# Side-chain replacements in a minibinder against a YdhG-like protein

The binder covers a surface of a YdhG-like domain-containing protein from Bacteroidota where strands and adjoining loops present aromatic and aliphatic side chains, bordered by charged ones. All structures and binding effects described here are computed, and none is measured.

Target sequence: MSKDNKWKEELDLLKSIVEQKTTLQHTIKWGIDVYTFKGHNIIGICGFKNYFGIWFYNGVFLKDPKNVFINAQEGKTKALRQWRLNSMEEIDEKTLISYIEEAIDNEKQGKRWVAEKIDNIEITGVLADALSGNDELEAAFEKLSLSKQKEYADYIIEAKREATQISRLEKIKPLIIAGKGLNDQYKK

Starting binder, 89 residues: MSIFERGKKKAKRIIRRPGVPRELQIVATIYATIQLAKEEGVSPDDDNVKILKMELNSYPEEEQRKAIEKAKKYFKKAGEPFDEEILNL

Backbone model:
């Protein structure tokens, strides 16, 4: 049985409030009901085994005077907040509209949580094979800062020939084990 | 350790580490969603699967599309099916 069937009347009421009383536009993303403002995700509405509710994608910027928010995904997305409900009677239309209007205003002001911008690290080919085949090397590599990991990955992939990549790999293994970055020879 | 097992282990570590590149976080979340479904025998309606999908919706859509293609490559290399049904693709 779908959790949406369990909470159908409650979810229908929530969706009706949002669609009739706010300017948010409905869409489906990954099979989840999402409501957007000018293409930006504002809320999700969803049923779960033991509750239903509303997710605010930038909920961290809401004042939440009713103190209803839970941060269940700490460490992955710092902005997402959940408002969990267990019955029809818990649906507070005025508070919901007020929170959505605040969320829209925050979006107009550009208040969005943005994950820390870090260049992608592409670990492929010779380096990936070496890490997967050597637990000690892998553990040492993972202890390095992301900046140092990127230095090594770029150094390997910069070589066009596999033979050169293998030669570079052998050169960097002892540096990785020692916890050093590729350029640490300049930091005496 | 196989490439598949290493990819699974790496995905779990990436999900737990702050400051990890966003593309890698998205790929790890997709991988974890499919592996959760496979290991637990759960449907797209599972609470934990839905939670992971809500995390995916927090990222820019273009980065999500790139991450889907990268995840498909990992599953193909491992010889395992990429479960599009659990993702509602």
């Amino acid at each position: 049985m779908s959790k949406d069937n369990k909470w159908k009347e409650e979810l229908d009421l929530l969706k009706s409030i949002v669609e009739q009383k706010t300017t948010l536009q409905h869409t489906i993303k990954w099979g989840i009901d999402v409501y957007t403002f000018k293409g930006h995700n504002i809320i999700g509405i969803c049923g779960f085994k033991n509750y239903f509710g509303i997710w605010f994608y930038n909920g961290v910027f809401l004042k939440d005077p009713k103190n209803v928010f839970i941060n269940a995904q700490e460490g992955k997305t710092k902005a997402l907040r959940q408002w969990r409900l267990n019955s029809m009677e818990e649906i507070d239309e005025k508070t919901l509209i007020s929170y959505i209007e605040e969320a829209i205003d925050n979006e107009k002001q550009g208040k969005r949580w943005v994950a820390e911008k870090i260049d992608n690290i592409e670990i492929t080919g010779v380096l990936a094979d070496a890490l997967s085949g050597n637990d000690e090397l892998e553990a040492a590599f993972e202890k390095l800062s992301l900046s140092k990991q990127k230095e090594y990955a770029d150094y390997i992939i910069e070589a066009k020939r596999e033979a050169t990549q293998i030669s570079r790999l052998e050169k960097i293994k002892p540096l990785i084990i020692a916890g050093k970055g590729l350029n640490d020879q300049y930091k005496k | 350790m196989s490439i598949f097992e290493r990819g699974k282990k790496k995905a779990k570590r990436i999900i737990r580490r702050p400051g990890v590149p966003r593309e890698l976080q998205i790929v790890a979340t997709i991988y974890a969603t499919i592996q959760l479904a496979k290991e637990e025998g759960v449907s797209p309606d599972d609470d934990n699967v839905k939670i992971l999908k809500m995390e995916l919706n927090s990222y820019p859509e273009e980065e999500q599309r790139k991450a889907i293609e990268k995840a498909k490559k990992y599953f193909k290399k491992a010889g395992e099916p990429f479960d599009e049904e659990i993702l509602n693709l």

At the start, the binder's third helix lies across the target's I32, F48, W55 and Y57, while several binder segments gather around the target's loop residue W30. Each step makes one replacement in the parent, the best design so far.

## Step 1: R17L

The R17L variant is predicted to bind on par with the parent. Arginine at this binder loop position has no steady contact, and leucine only grazes the target's T124, probably burying too little surface to matter. The parent stays.

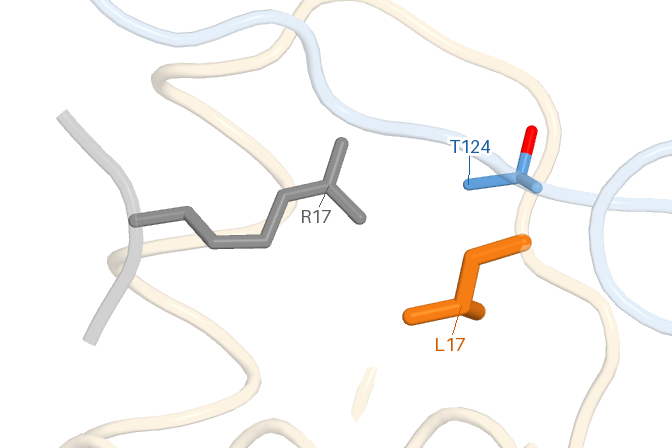
R17L near target T124, with the old binder laid onto the new pose, the old side chain gray, the new one orange and the target's residues blue. Here and below, any dashes link polar atoms that lie close in one sampled model; the text counts only contacts that most of the models share.

## Step 2: Q64I

The computed effect of Q64I on binding is neutral. In binder helix 4, glutamine's hydrogen bond to the target's W30 gives way to nonpolar contact with the same residue. The binder repositions, and its L56 and L87 leave that tryptophan while helix 3 gains contacts. Gains and losses may cancel, and Q64 is kept.

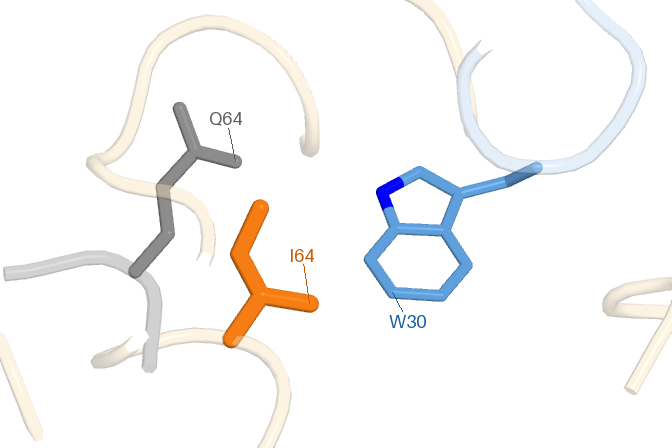
Q64I beside target W30.

## Step 3: R17Y

Predicted binding with R17Y holds. Where the binder's loop arginine has no lasting partner, tyrosine merely brushes the target's I123, and binder E55 loses touch with target Q73. An aromatic ring seems to offer no more than leucine here, so R17 remains.

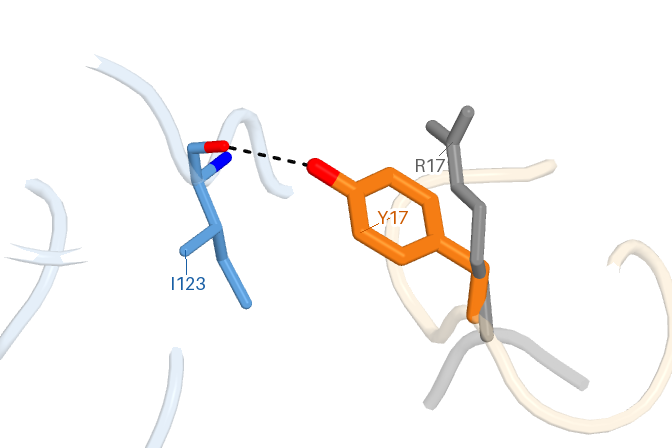
R17Y near target I123, with the old binder laid onto the new pose.

## Step 4: M54I

The M54I variant is predicted to bind more strongly than the parent. Methionine in binder helix 3 rests against the target's W55, whereas isoleucine reaches I32, Y57 and L80 as well. Its compact, branched side chain plausibly fits this hydrophobic patch more snugly.

The binder also resettles: its K12 forms a salt bridge with target E142 and its R22 a hydrogen bond with target Q149, while its N57 and N88 lose contacts with target W30. M54I is carried forward.

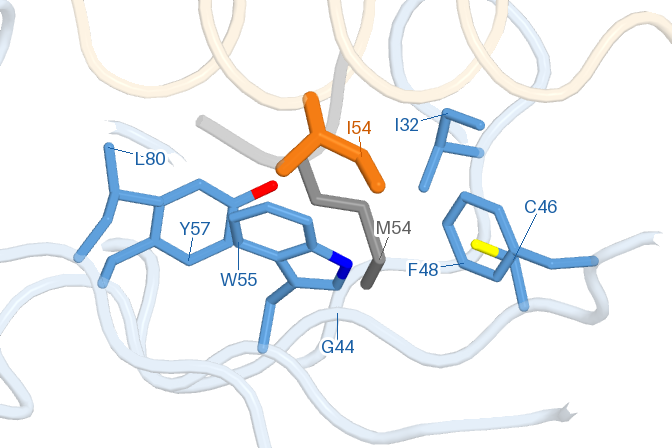
M54I among target I32, G44, C46, F48, W55, Y57 and L80.

## Step 5: L56Y

L56Y has a neutral effect on modelled binding. Both side chains lean from binder helix 3 onto the target's W30. In the altered pose, binder I30 and T33 gain contact with that ring, but salt bridges from binder K9 and K12 to target D135 and E142 disappear. The trade appears even, and L56 is retained.

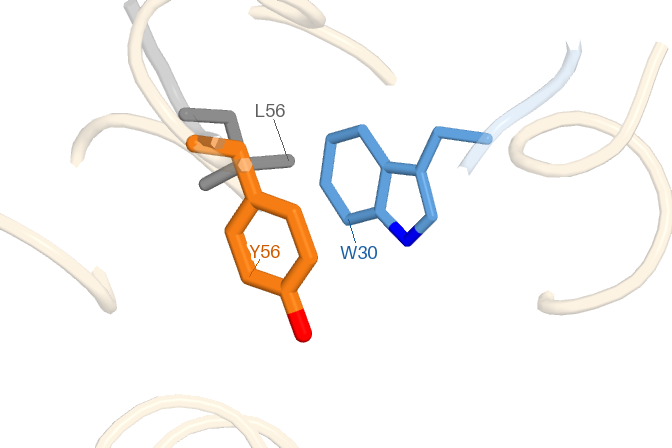
L56Y beside target W30.

## Step 6: E23N

Binding with E23N is expected to hold. Neither glutamate nor asparagine at this position in binder helix 2 makes steady contact with the target. Exchanging the charge for a polar amide brings no evident benefit, and the parent is unchanged.

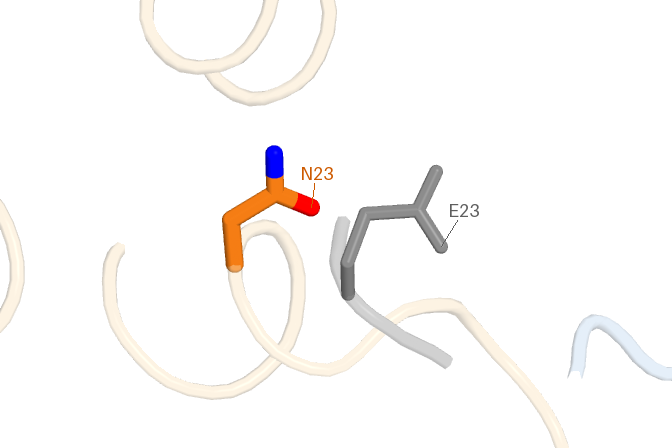
E23N, with the old binder laid onto the new pose and no target residue close enough to draw.

## Step 7: R16P

The R16P variant is predicted to bind more weakly than the parent. This binder loop arginine lies against the target's A128 and L131 and pairs with its E138, and proline keeps none of those contacts. The binder moves, and its K9, K12 and R22 lose polar links too. Those same links go without penalty in step 5, so the likelier causes are the missing arginine contacts or proline's restriction of the backbone. R16 stays.

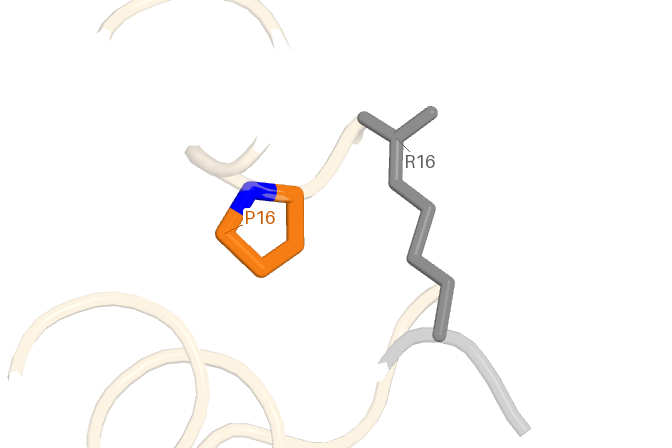
R16P, with the old binder laid onto the new pose and no target residue within drawing range.

## Step 8: E23V

The predicted effect of E23V on binding is favorable. Valine, like the glutamate before it, has no steady target partner, so direct contacts do not explain the result. As the pose adjusts, binder N88 regains target W30, while binder K9 and R22 lose their polar links. Since asparagine is neutral here, removing the charge is probably not enough, and valine may influence how helix 2 sits. E23V joins M54I in the parent.

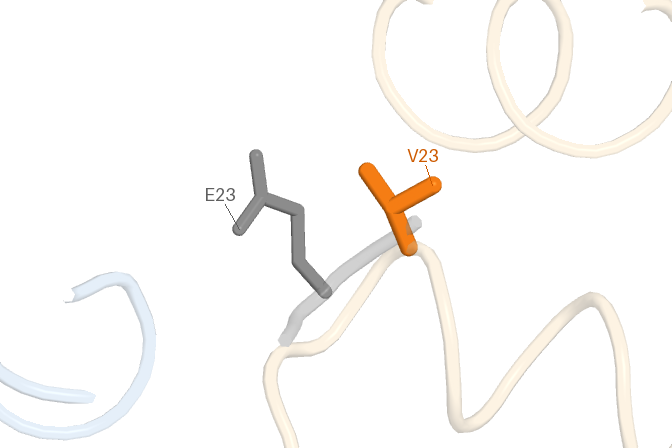
E23V, with the old binder laid onto the new pose and no target residue near enough to show.

## Step 9: I30M

Computed binding with I30M holds. Isoleucine in binder helix 2 touches the target's W30, and methionine makes no lasting contact. With other binder residues still around the tryptophan, this contact appears dispensable. The parent keeps isoleucine.

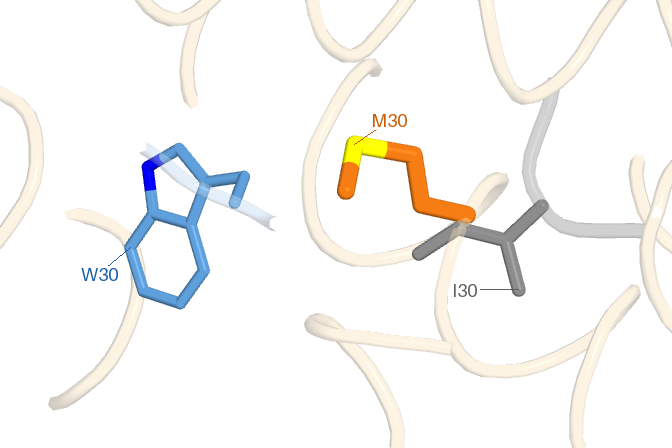
Binder replacement I30M near target W30.

## Step 10: Q64D

The Q64D variant matches the parent in predicted binding. Aspartate preserves the hydrogen bond from helix 4 to the target's W30, as suits an acceptor near an indole NH, and also rests against that residue. Binder V27 gains contact with the ring as binder N88 loses it. Q64D is not carried forward.

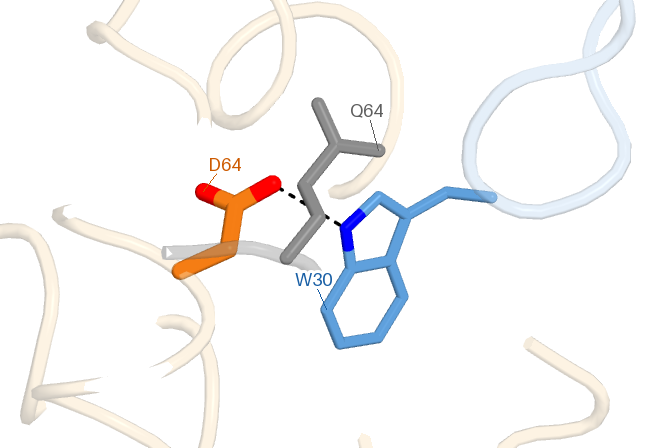
Q64D beside target W30.

## Step 11: N57F

The modelled effect of N57F on binding is neutral. Asparagine in binder helix 3 touches the target's K29 and Y57 and hydrogen-bonds to the K29 backbone. Phenylalanine gives up that bond and adds contact with target W30 and I32, but binder Q64 and N88 lose their hold on W30. The extra nonpolar burial may only repay these losses, and asparagine stays.

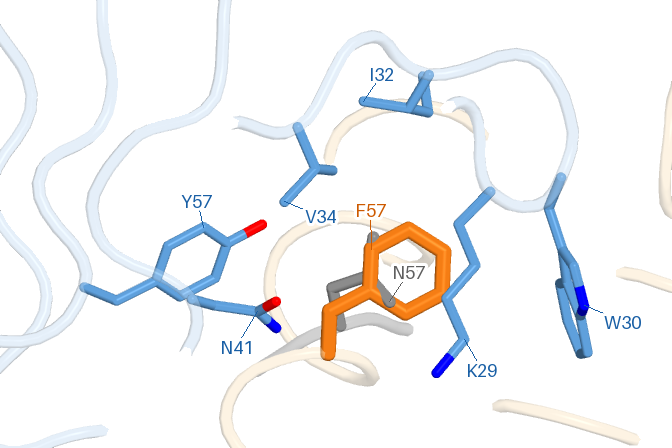
N57F among target K29, W30, I32, V34, N41 and Y57, with the old binder laid onto the new pose.

## Step 12: K53M

Binding with K53M is predicted to hold. Lysine in binder helix 3 lies along the target's W30 and I32, while methionine, in a changed pose, keeps only W30. A flexible, unbranched chain seems sufficient in this parent even without the charge. K53 is retained.

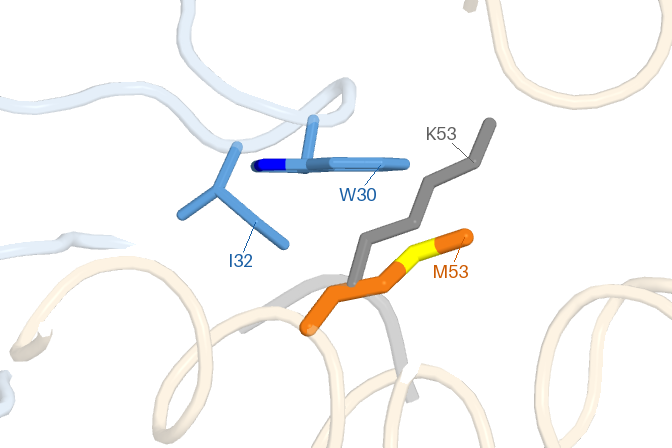
K53M near target W30 and I32, with the old binder laid onto the new pose.

## Step 13: E61I

The E61I variant has weaker predicted binding than the parent. Glutamate in binder helix 4 forms a salt bridge with the target's K29, whereas isoleucine finds no partner. The binder also shifts, separating its D45 from target S2. Putting a nonpolar group where a charge complements the target is a plausible cost, and E61 stays.

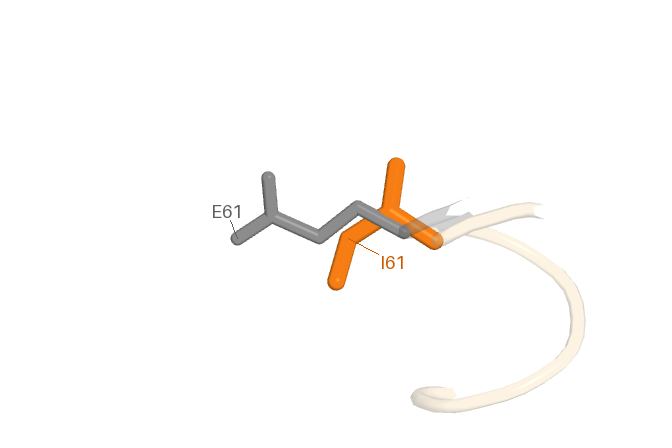
E61I, with the old binder laid onto the new pose and no target residue close enough to draw.

## Step 14: N57S

N57S has a neutral effect on computed binding. Serine still touches the target's K29 but hydrogen-bonds to target Y57 in place of the K29 backbone. The binder reorients, gaining a salt bridge from its R13 to target E142 and losing the one from its E61 to target K29. That bridge can apparently be compensated, so its loss may not fully explain step 13. The parent stands.

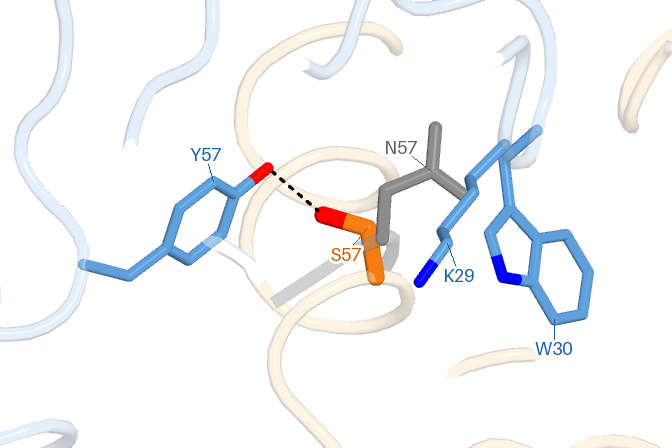
N57S near target K29, W30 and Y57, with the old binder laid onto the new pose.

## Step 15: R17V

Modelled binding with R17V holds. In this parent the loop arginine skims the target's E122 and I123. Valine, with the binder repositioned, is just as marginal against target N120. Like leucine and tyrosine, it seems to find little to grip, and R17 is kept.

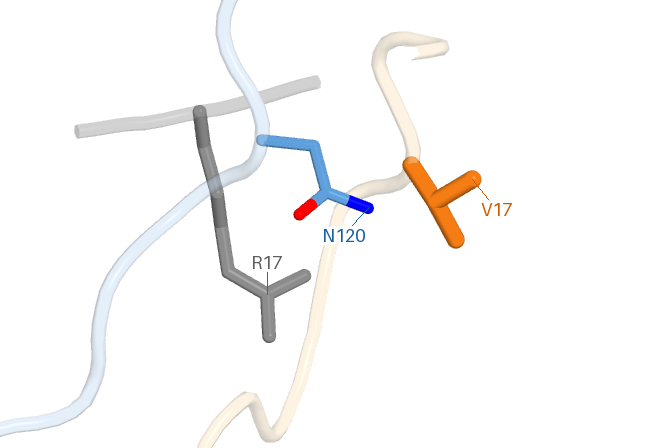
R17V near target N120, with the old binder laid onto the new pose.

## Step 16: N57L

The N57L variant is predicted to bind more strongly than the parent. Leucine gives up asparagine's hydrogen bond to the target's K29 backbone, nestles among target K29, W30, I32 and Y57, and keeps the main-chain bond to target N41. Binder V27 now meets target W30, and binder N88 exchanges its packing there for a bond between backbones.

Phenylalanine reaches the same residues without a gain, so hydrophobicity alone is an unlikely explanation. The smaller leucine may fill the site with less disturbance, since binder Q64 keeps its hydrogen bond. N57L is carried forward.

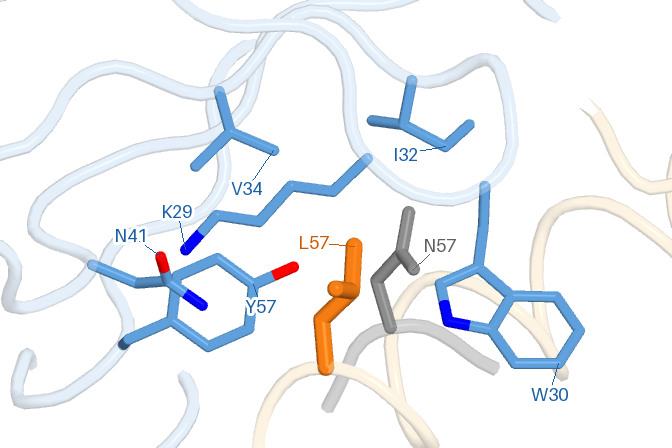
N57L among target K29, W30, I32, V34, N41 and Y57.

## Step 17: K12H

The expected effect of K12H on binding is neutral. Lysine in binder helix 1 pairs with the target's E142, while histidine only just reaches target T124. Binder R17, G19 and P21 also lose contacts with the target loop spanning N120 to I123, which suggests that this flank contributes modestly. K12 remains.

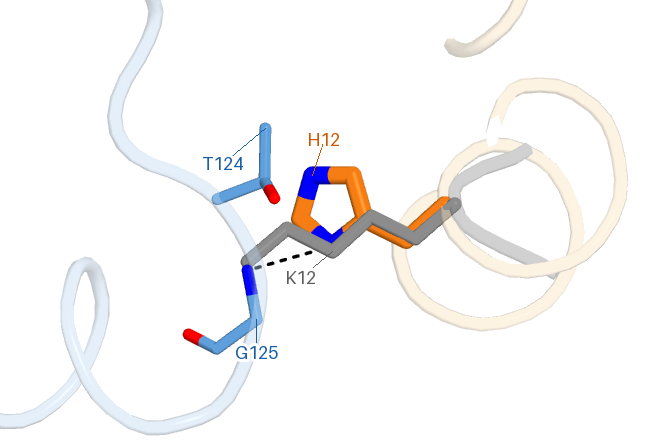
K12H near target T124 and G125, with the old binder laid onto the new pose.

## Step 18: K53Y

Predicted binding with K53Y worsens. In this parent, the helix 3 lysine lies against the target's W30 and I32 and hydrogen-bonds to the W30 backbone. Tyrosine retains only the packing against W30. The binder is displaced, and despite new polar contacts elsewhere, its V27 leaves target W30 and its D47 no longer rests against target K49. Methionine is tolerated in an earlier parent, so the rigid, bulky ring may matter more than the lost charge. K53 stays.

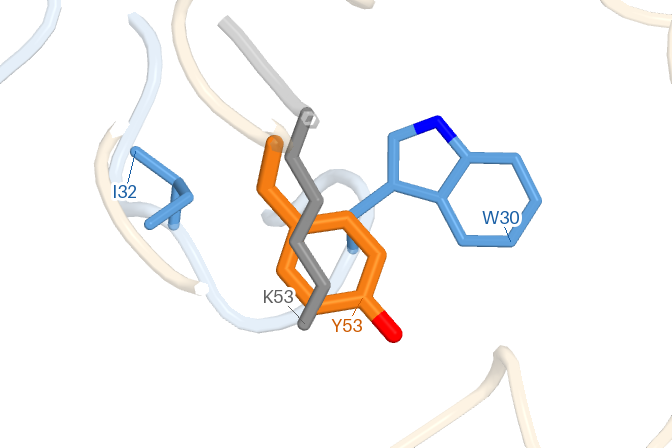
K53Y beside target W30 and I32.

## The design with E23V, M54I and N57L

The best design overall carries E23V, M54I and N57L. Its predicted binding is far better than that of the start, and its interface is modelled with confidence.

Final sequence: MSIFERGKKKAKRIIRRPGVPRVLQIVATIYATIQLAKEEGVSPDDDNVKILKIELLSYPEEEQRKAIEKAKKYFKKAGEPFDEEILNL

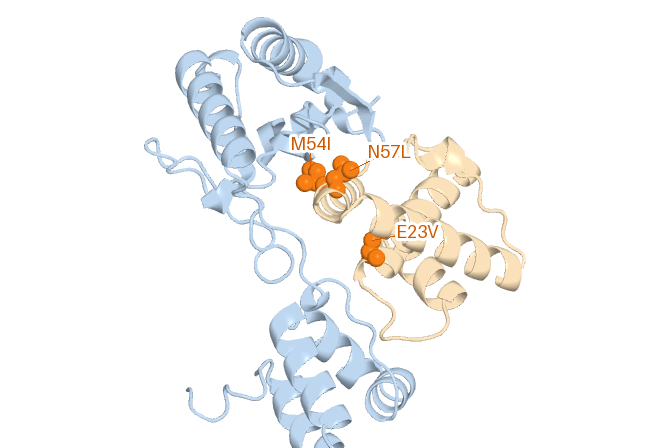
The whole final complex, with the target pale blue, the binder pale orange and the side chains changed by E23V, M54I and N57L as orange spheres.

## What this target wants from a binder

The predictions favor an interface built on binder helix 3, with medium-sized, branched aliphatic side chains at positions 54 and 57. In the final complex, binder I54 meets the target's F48, W55 and L80, and binder L57 meets its K29, W30, I32 and Y57. Neither an aromatic ring nor a small hydroxyl group at binder position 57 matches leucine's predicted gain. Valine is favored at binder position 23, where it ends up against target N120, though the reason is uncertain.

Around this core, the predictions favor a long, flexible side chain at binder position 53, glutamate at 61 facing target K29, and arginine at 16. The target's W30 stays well surrounded, but the replacements tried at binder positions 30, 56 and 64 make little computed difference, as do those at 12 and 17 on the flank. The changes to avoid, on these predictions, are proline at 16, isoleucine in place of the charge at 61, and a bulky tyrosine at 53.